An exposed patch on a folded protein seldom asks for one kind of chemistry, and this one asks for several at once. The target is a bacterial DapH/DapD/GlmU-related protein, and the binder is an antibody Fv made of a VH and a VL. The site mixes greasy strand residues with loops that expose backbone, and sets positive charges close to a lone acid. A binder must cover the apolar surface without stranding polar groups, and answer each charge with its opposite. All structures and binding outcomes described here were computed, not measured. Residues are numbered sequentially along each chain.

Target: MGTSERRAGNGTAKSITIGNGCWIGAKSIILGGVSVGPGSVVAAGSIVTRDVPANVLVAGVPAKIKKSLS
Starting binder, the first incumbent: VH: QVQLVQSGGGLVQPGGSLRVSCAASGFTFSDYHMDWVRQAPGKGFEWVGRSKNKKNNYTTEYAASVRGRFTISRHTSEDLLYLELNTVKTEDTAVYFCARDPHGSPISDDDDDDEIIWGQGTMVTVSS VL: DIQMTQSPSSVSASVGDRVIITCRASQGILFEVAWYQQKPGRAPRLLIYDASSLASGVPSRFSGRGSGTEFTLTINSLQPEDFATYYCQQYFSSPWTFGGGTKVEIK

A model of the two together, with the target as the first chain:
């Protein structure tokens, strides 16, 4: 299971949204306000700074689409 | 081509109001947070505020120095970003820049578009 | 707020020199740092984003490094057009914050 990381200033918090059927690799970071579409995979160690579409594999720092899963 | 083209600005008296505009082209405007940054003459840069993207209902946030006096808004059908400066003070004198914030936009399969894009700047002078 | 401490505040250098500019963040900001060049009366020009990615149209003599809290901009062989003021910026969180600038001057 990956981790989430909120963009911070005092008095602000930002949620993340993880769609159904996602796999989040170990030691991944998903920044606050980012959504991960259903059926997607975030490879271990990735840093996700932007929204992830449904049914894709993303990896890297920053995470990029590596392949479609559908 | 991605562009931010600014207009408006000029001279305004303390306590007055002024609107500056930023026209976006070459990208999906609703996907991006949009920010305002200013630079006072001979000084560094200060963030002014942000209009969040459509996924976040275009909600806004402001630097403490301008909260309650400035308003950021969009004309979404025309891809325009606005900054309304109200109750201005002499310390609001600066060049105002709009910027496209890469955060929160959808990932593409290219190594692209994580660049912050800046408008050319619009001078606002607050003087008696 | 995240403070960005930029050093040095100025550098005297000659054409062909290597110039290194450092920014330190008051807390971890991953890789979300940009570097800008600004000449008097002009808008800032983006050089580097995401700590190390070269912006479009920027010569390869510019490079960026760092992650976490410490970041550097390197100009490997200073050219006459590189005499300007340089700024770092974090965009990890609101408010965006900027370094105080480094003026690179002709020796």
């Amino acid at each position: 299971m990956g981790t989430s990381e909120r963009r911070a200033g005092n008095g602000t918090a930002k949620s993340i949204t993880i769609g159904n059927g996602c796999w989040i690799g170990a030691k991944s970071i998903i920044l606050g306000g980012v959504s991960v579409g259903p059926g997607s995979v975030v490879a271990a160690g990735s840093i996700v700074t932007r929204d992830v579409p449904a049914n894709v594999l993303v990896a890297g720092v920053p995470a990029k689409i590596k392949k479609s899963l559908s | 081509q991605v562009q931010l083209v600014q207009s408006g600005g000029g001279l305004v008296q303390p306590g007055g109001s002024l609107r500056v505009s930023c026209a976006a082209s070459g990208f999906t405007f609703s996907d991006y947070h949009m920010d305002w940054v200013r630079q006072a003459p001979g000084k560094g840069f200060e963030w002014v505020g942000r209009s969040k993207n459509k996924k976040n209902n275009y909600t806004t946030e402001y630097a403490a120095s301008v909260r309650g006096r400035f308003t950021i808004s969009r004309h979404t059908s025309e891809d325009l970003l606005y900054l309304e400066l109200n109750t201005v003070k002499t310390e609001d004198t600066a060049v105002y820049f709009c910027a496209r914030d890469p955060h929160g936009s959808p990932i593409s399969d290219d190594d692209d578009d994580d660049e912050i894009i800046w408008g050319q700047g619009t001078m606002v002078t607050v003087s008696s | 707020d995240i403070q960005m401490t930029q050093s040095p505040s100025s550098v005297s250098a000659s054409v062909g020199d290597r110039v290194i500019i450092t920014c330190r963040a008051s807390q971890g900001i991953l890789f979300e740092v940009a570097w800008y060049q600004q000449k008097p009366g002009r808008a800032p020009r983006l050089l580097i984003y995401d700590a190390s990615s070269l912006a479009s149209g920027v010569p390869s003599r510019f490079s960026g490094r760092g992650s976490g809290t410490e970041f550097t901009l390197t100009i490997n062989s200073l050219q006459p057009e590189d005499f300007a003021t340089y700024y770092c910026q974090q965009y990890f969180s609101s408010p965006w914050t900027f370094g105080g600038g480094t003026k690179v001057e002709i020796k």

In the starting model, VH Ser105, Ile107 and Asp114 gathered around target Arg50 and Asp51, while VL Leu30 and Phe31 covered target Ile47. Each mutant below was compared with the incumbent of its moment.

The first mutant carried VH Ile107→Pro, in CDR-H3, and was predicted to attach to the target less firmly; the incumbent stayed. Ile107 had lain against target Arg50, Asp51, Val52, Lys64 and Ile65, with a backbone-to-backbone hydrogen bond to Asp51. The model could not place Pro107 reliably, so its contacts cannot be read. Proline's rigid ring may have suited this stretch of loop poorly.

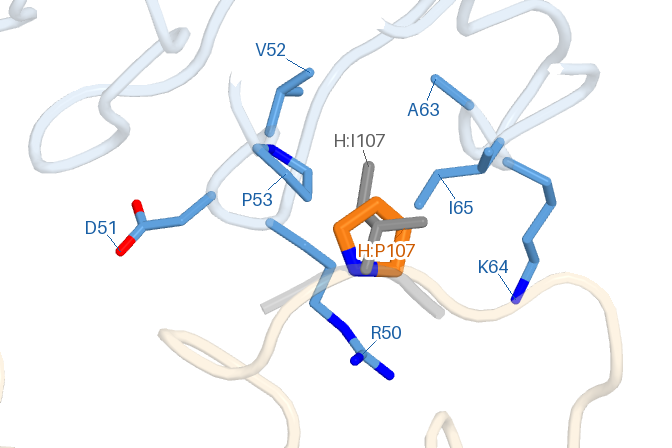
VH Ile107→Pro, with the old side chain in gray, the new one in orange and target residues, including Arg50, Asp51 and Ile65, in blue. Here and below, any dashes link polar atoms that lie close in one sampled model; the text goes by what most predictions agree on, which may be fewer bonds.

For binding to the target, VH Asp113→Leu, also in CDR-H3, was predicted to be inconsequential, and it was not kept. Asp113 had only grazed target Arg50; Leu113 made a backbone hydrogen bond to that arginine, while VL Leu30 lost its packing on target Ile29. The acid had probably contributed little, so its charge was cheaply lost.

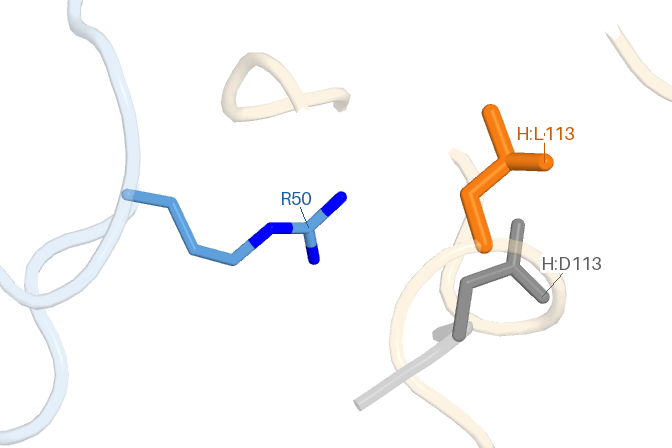
VH Asp113→Leu beside target Arg50.

Applied to the incumbent, VH Ser105→Tyr in CDR-H3 was predicted to be binding-neutral, and the incumbent stayed. Ser105 had bonded to target Arg50 through both side chain and backbone, and to Asp51 backbone to backbone. The bulkier Tyr105 merely skimmed Arg50. Elsewhere, VH Lys55 exchanged its contacts with Gly33 and its packing on Asp51 for a hydrogen bond to target Ser35, and VH Pro106 and Ile107 gained packing. These gains may have offset the losses.

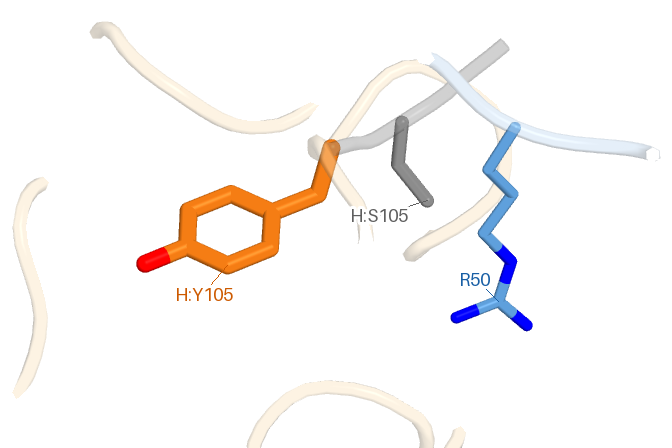
VH Ser105→Tyr beside target Arg50.

The next entry paired VH His103→Arg, in CDR-H3, with VL Glu32→Met, in CDR-L1: a predicted improvement on the incumbent, and both edits were carried forward. His103 had packed on target Arg7 and Thr49 and hydrogen-bonded to Arg7, which Glu32 also held by a salt bridge. Arg103 made only slight contact with Leu31, Gly32 and Thr49, whereas Met32 packed on Leu31 and Thr49. Apolar methionine plausibly suited Leu31, but the edits came together and neither can be credited alone.

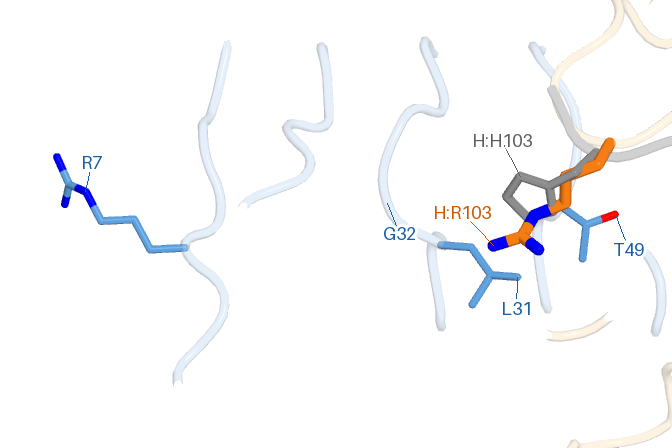
VH His103→Arg, with target Arg7, Leu31, Gly32 and Thr49.

Carrying VH Ile107→Leu together with VL Phe31→Ile, in CDR-L1, the mutant was predicted to attach with equal firmness, and neither edit was kept. Leu107 held on to Arg50, Ile65 and the backbone bond to Asp51, but no longer packed on Asp51. Phe31 had covered target Ile47, Thr49, Val61 and Pro62; the smaller Ile31 reached only Val61 and Pro62. Since both replacements were apolar, the character of the contact probably changed little.

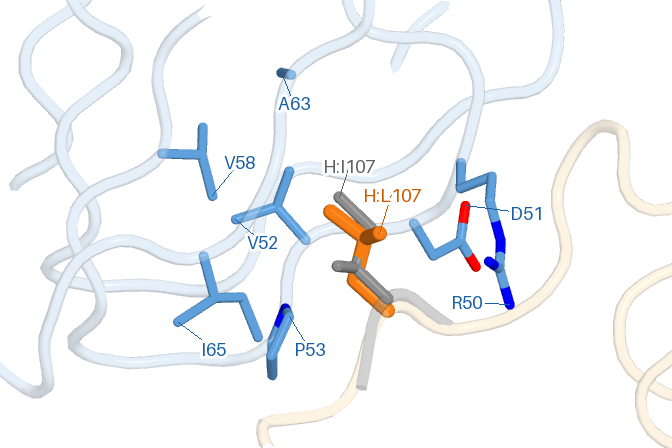
VH Ile107→Leu, with target residues including Arg50, Asp51 and Ile65.

For binding to the target, VH Asn56→Arg, in CDR-H2, combined with VH Asp109→Tyr, in CDR-H3, was predicted to be beneficial; both edits joined the incumbent. Asn56 had made no lasting contact. Arg56 formed a salt bridge with target Asp51 and a side-chain hydrogen bond to the backbone of Gly33. Asp109 had scarcely met Ile65, on which Tyr109 now packed. Opposite charge at Asp51 and an aromatic ring at Ile65 both make chemical sense, though this mutant cannot divide the gain between them.

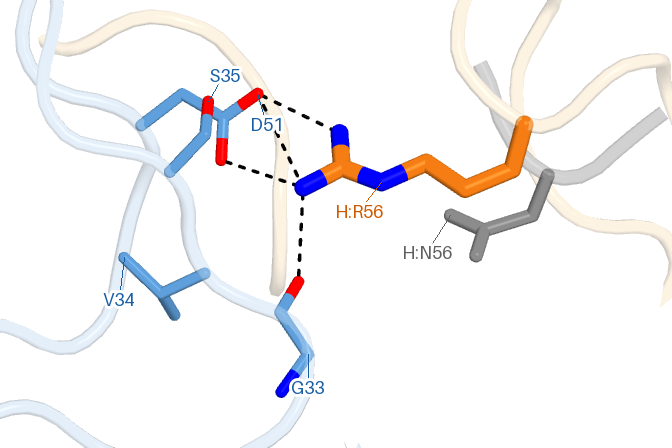
VH Asn56→Arg, with target Gly33, Val34, Ser35 and Asp51.

Applied to the incumbent, VH Ile107→Gly was predicted to disfavor binding, and it was dropped. Glycine has no side chain to replace isoleucine's packing, and residue 107 lost all steady contact with the target. Its neighbors shifted too: VH Ser105 lost its side-chain bond to Arg50 and its backbone bond to Asp51. The missing apolar bulk is the likely cause.

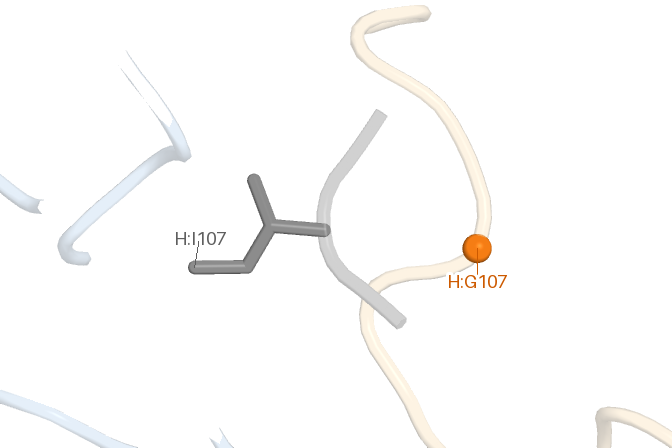
VH Ile107→Gly, with the old binder laid onto the new pose and no target residue close enough to be drawn.

The next entry, VH Arg56→Ile, was a predicted regression from the incumbent, which stayed. Ile56 made no steady contact, so the salt bridge to target Asp51 and the hydrogen bond to Gly33 both vanished, and VH Arg103 lost its bond to the backbone of Gly32. An uncharged side chain cannot answer Asp51's charge, which probably explains the loss.

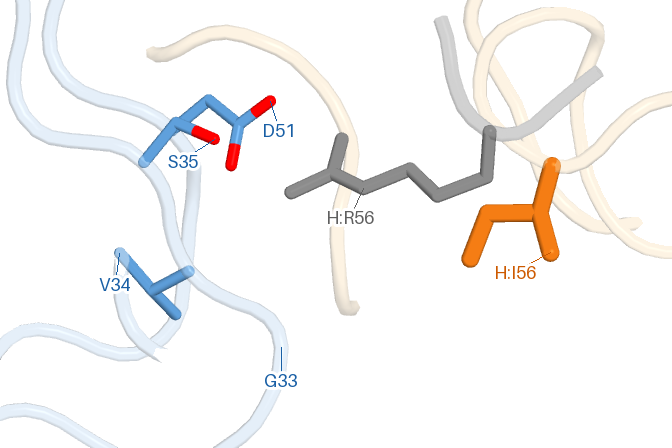
VH Arg56→Ile, with target Gly33, Val34, Ser35 and Asp51.

Carrying VL Leu30→His, in CDR-L1, the mutant was predicted to attach less firmly, and the edit was not kept. Both Leu30 and His30 packed on target Ile47, and VL Phe31 and Phe92 even gained contacts, so the contact pattern does not explain the result. Histidine's greater polarity beside an isoleucine is one possible reason.

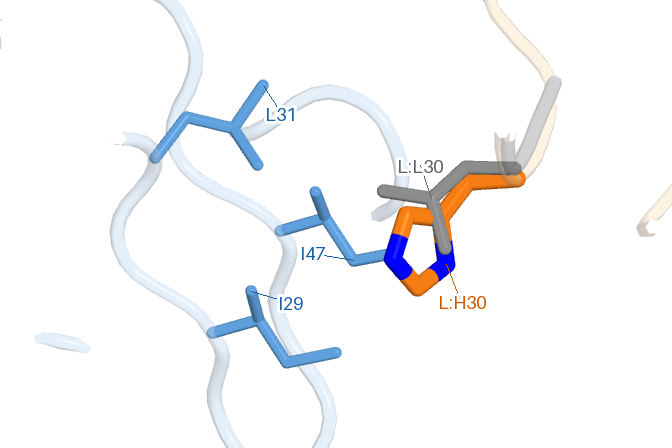
VL Leu30→His, with target Ile29, Leu31 and Ile47.

For binding to the target, VL Phe92→Leu, in CDR-L3, was predicted to be beneficial, and it was carried forward. Phe92 had made only marginal contact with target Leu31; Leu92 packed on both Leu31 and Asn10. The smaller apolar side chain seems to have fitted this spot better.

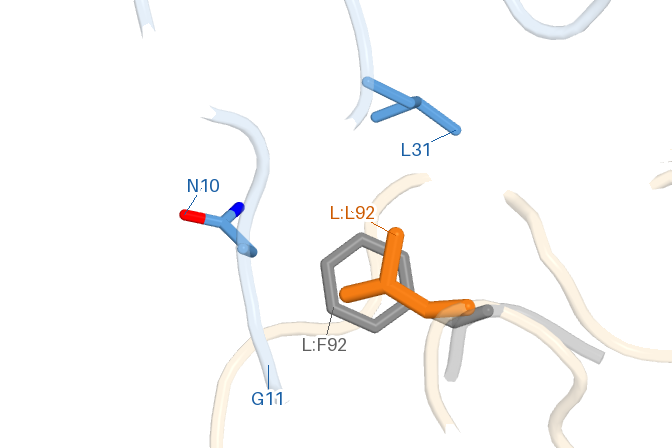
VL Phe92→Leu, with target Asn10, Gly11 and Leu31.

Applied to the incumbent, VH Arg103→Lys with VL Ser94→Lys, in CDR-L3, was predicted to disfavor binding strongly, and both were dropped. Arg103 had packed on target Leu31 and hydrogen-bonded to the backbone of Gly32; Lys103 only brushed Gly32, Thr49 and Arg50. Neither Ser94 nor Lys94 made steady contact. Losing arginine's contacts may have contributed, since lysine kept the charge but not the grip, yet the paired edits leave the size of the drop unexplained.

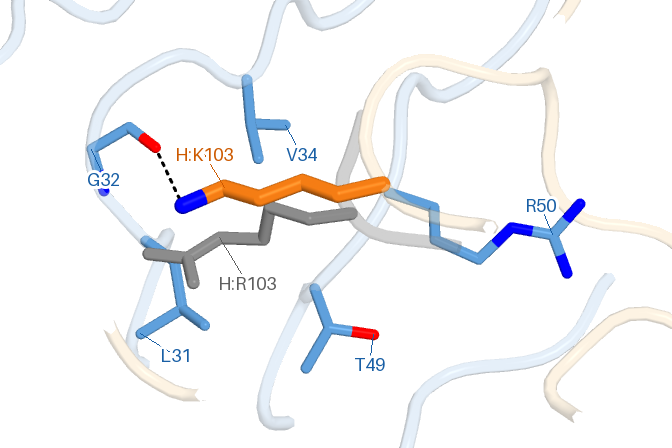
VH Arg103→Lys, with target residues including Leu31, Gly32 and Arg50.

The next entry, VH Ile107→Leu, this time alone, was a predicted improvement on the incumbent and was carried forward. Leu107 kept its packing on target Arg50, Lys64 and Ile65 and its backbone bond to Asp51, but gave up packing on Asp51 and Val52. The listed contacts therefore do not account for the gain; a subtler fit of the same apolar bulk is possible.

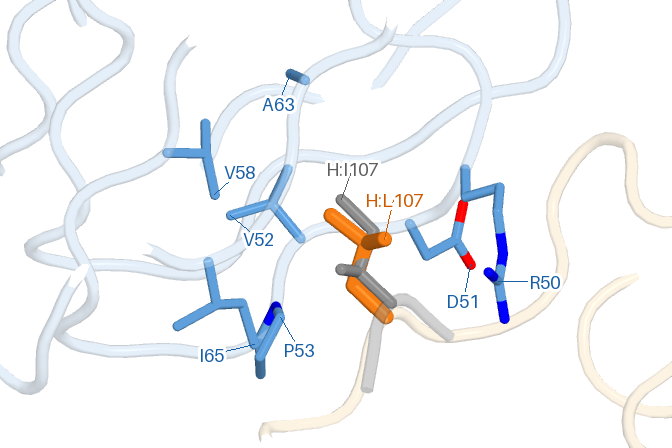
VH Ile107→Leu in the later incumbent, with target residues including Arg50, Asp51 and Ile65.

Carrying VH Tyr109→Phe, the mutant was predicted to attach with equal firmness, and the incumbent stayed. Both rings packed on target Val56, Ile65 and Ser68; Phe109 added Lys67, and VH Asp111 gained a salt bridge with Arg50. Tyrosine's hydroxyl apparently mattered little here.

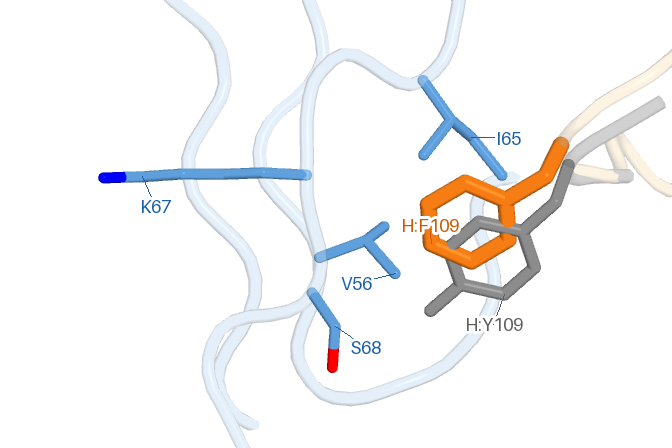
VH Tyr109→Phe, with target Val56, Ile65, Lys67 and Ser68.

For binding to the target, VH Arg56→Thr was predicted to be harmful, and it was not kept. Thr56 made no steady contact, again forfeiting the salt bridge to Asp51 and the bond to Gly33. VH Lys55 picked up a hydrogen bond to Gly33's backbone, but Arg103 lost its bond to Gly32. Threonine is polar but uncharged, so charge again looks like the missing ingredient.

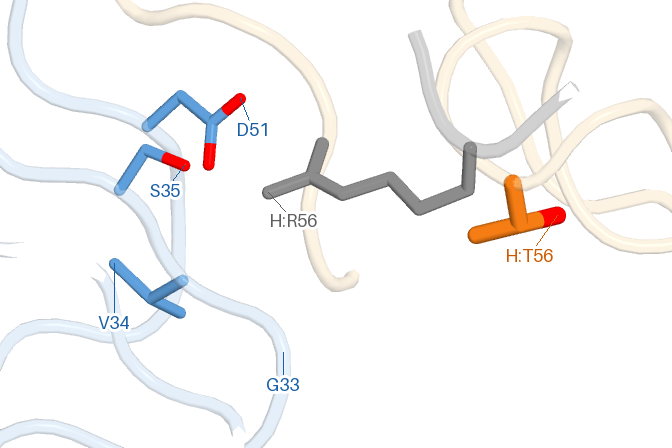
VH Arg56→Thr, with target Gly33, Val34, Ser35 and Asp51.

Applied to the incumbent, VH Ser105→Ala with VH Asp112→Ser, both in CDR-H3, was predicted to disfavor binding, and neither was kept. Ala105 lost the side-chain bond to target Arg50 but kept backbone bonds to Arg50 and Asp51. Asp112 had only grazed Arg50 and Lys64, and Ser112 touched nothing steadily. Removing a negative charge near two positive residues may have hurt, but the edits were not separated.

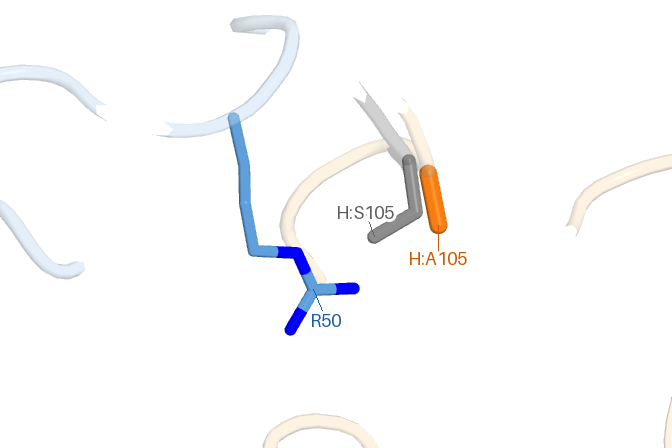
VH Ser105→Ala beside target Arg50.

The best design overall thus carried VH Asn56→Arg, His103→Arg, Ile107→Leu and Asp109→Tyr, with VL Glu32→Met and Phe92→Leu. It was predicted to bind far better than the starting design.

Final binder: VH: QVQLVQSGGGLVQPGGSLRVSCAASGFTFSDYHMDWVRQAPGKGFEWVGRSKNKKRNYTTEYAASVRGRFTISRHTSEDLLYLELNTVKTEDTAVYFCARDPRGSPLSYDDDDDEIIWGQGTMVTVSS VL: DIQMTQSPSSVSASVGDRVIITCRASQGILFMVAWYQQKPGRAPRLLIYDASSLASGVPSRFSGRGSGTEFTLTINSLQPEDFATYYCQQYLSSPWTFGGGTKVEIK

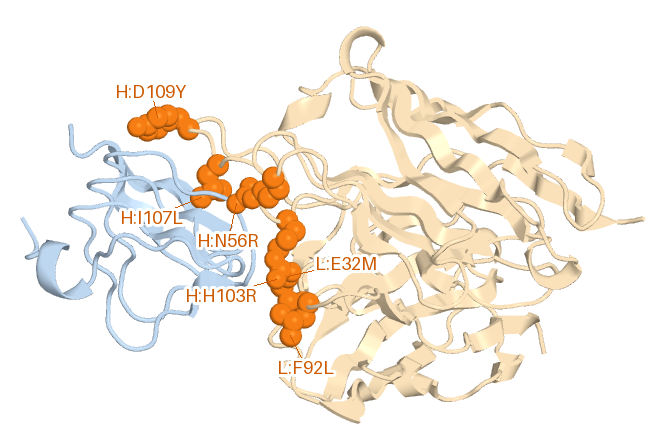
The whole final complex, with the target in pale blue, the binder in pale orange and the side chains that differ from the start as orange spheres.

What this target wants, as far as the predictions show, is a VH that carries most of the interface and a VL that covers the apolar edge. They favor arginine at VH 56, facing target Asp51 and Gly33; uncharged isoleucine and threonine both fared worse. At VH 107 they favor a branched apolar side chain, leucine at least as good as isoleucine, and warn against proline and glycine. At VH 109 an aromatic ring served over Val56 and Ile65, with or without a hydroxyl. Arginine at VH 103 and methionine at VL 32 were modelled against Leu31, though their separate worth is unproven. At VL 92 leucine was preferred to phenylalanine, and at VL 30 leucine to histidine. VH Asp114, never varied, paired with Arg50 and Lys64 in the final model. VH 105 remains ambiguous: tyrosine was tolerated, while alanine failed only in company with another edit. The predictions advise against leaving Asp51 without a positive partner or hollowing out the apolar center of CDR-H3.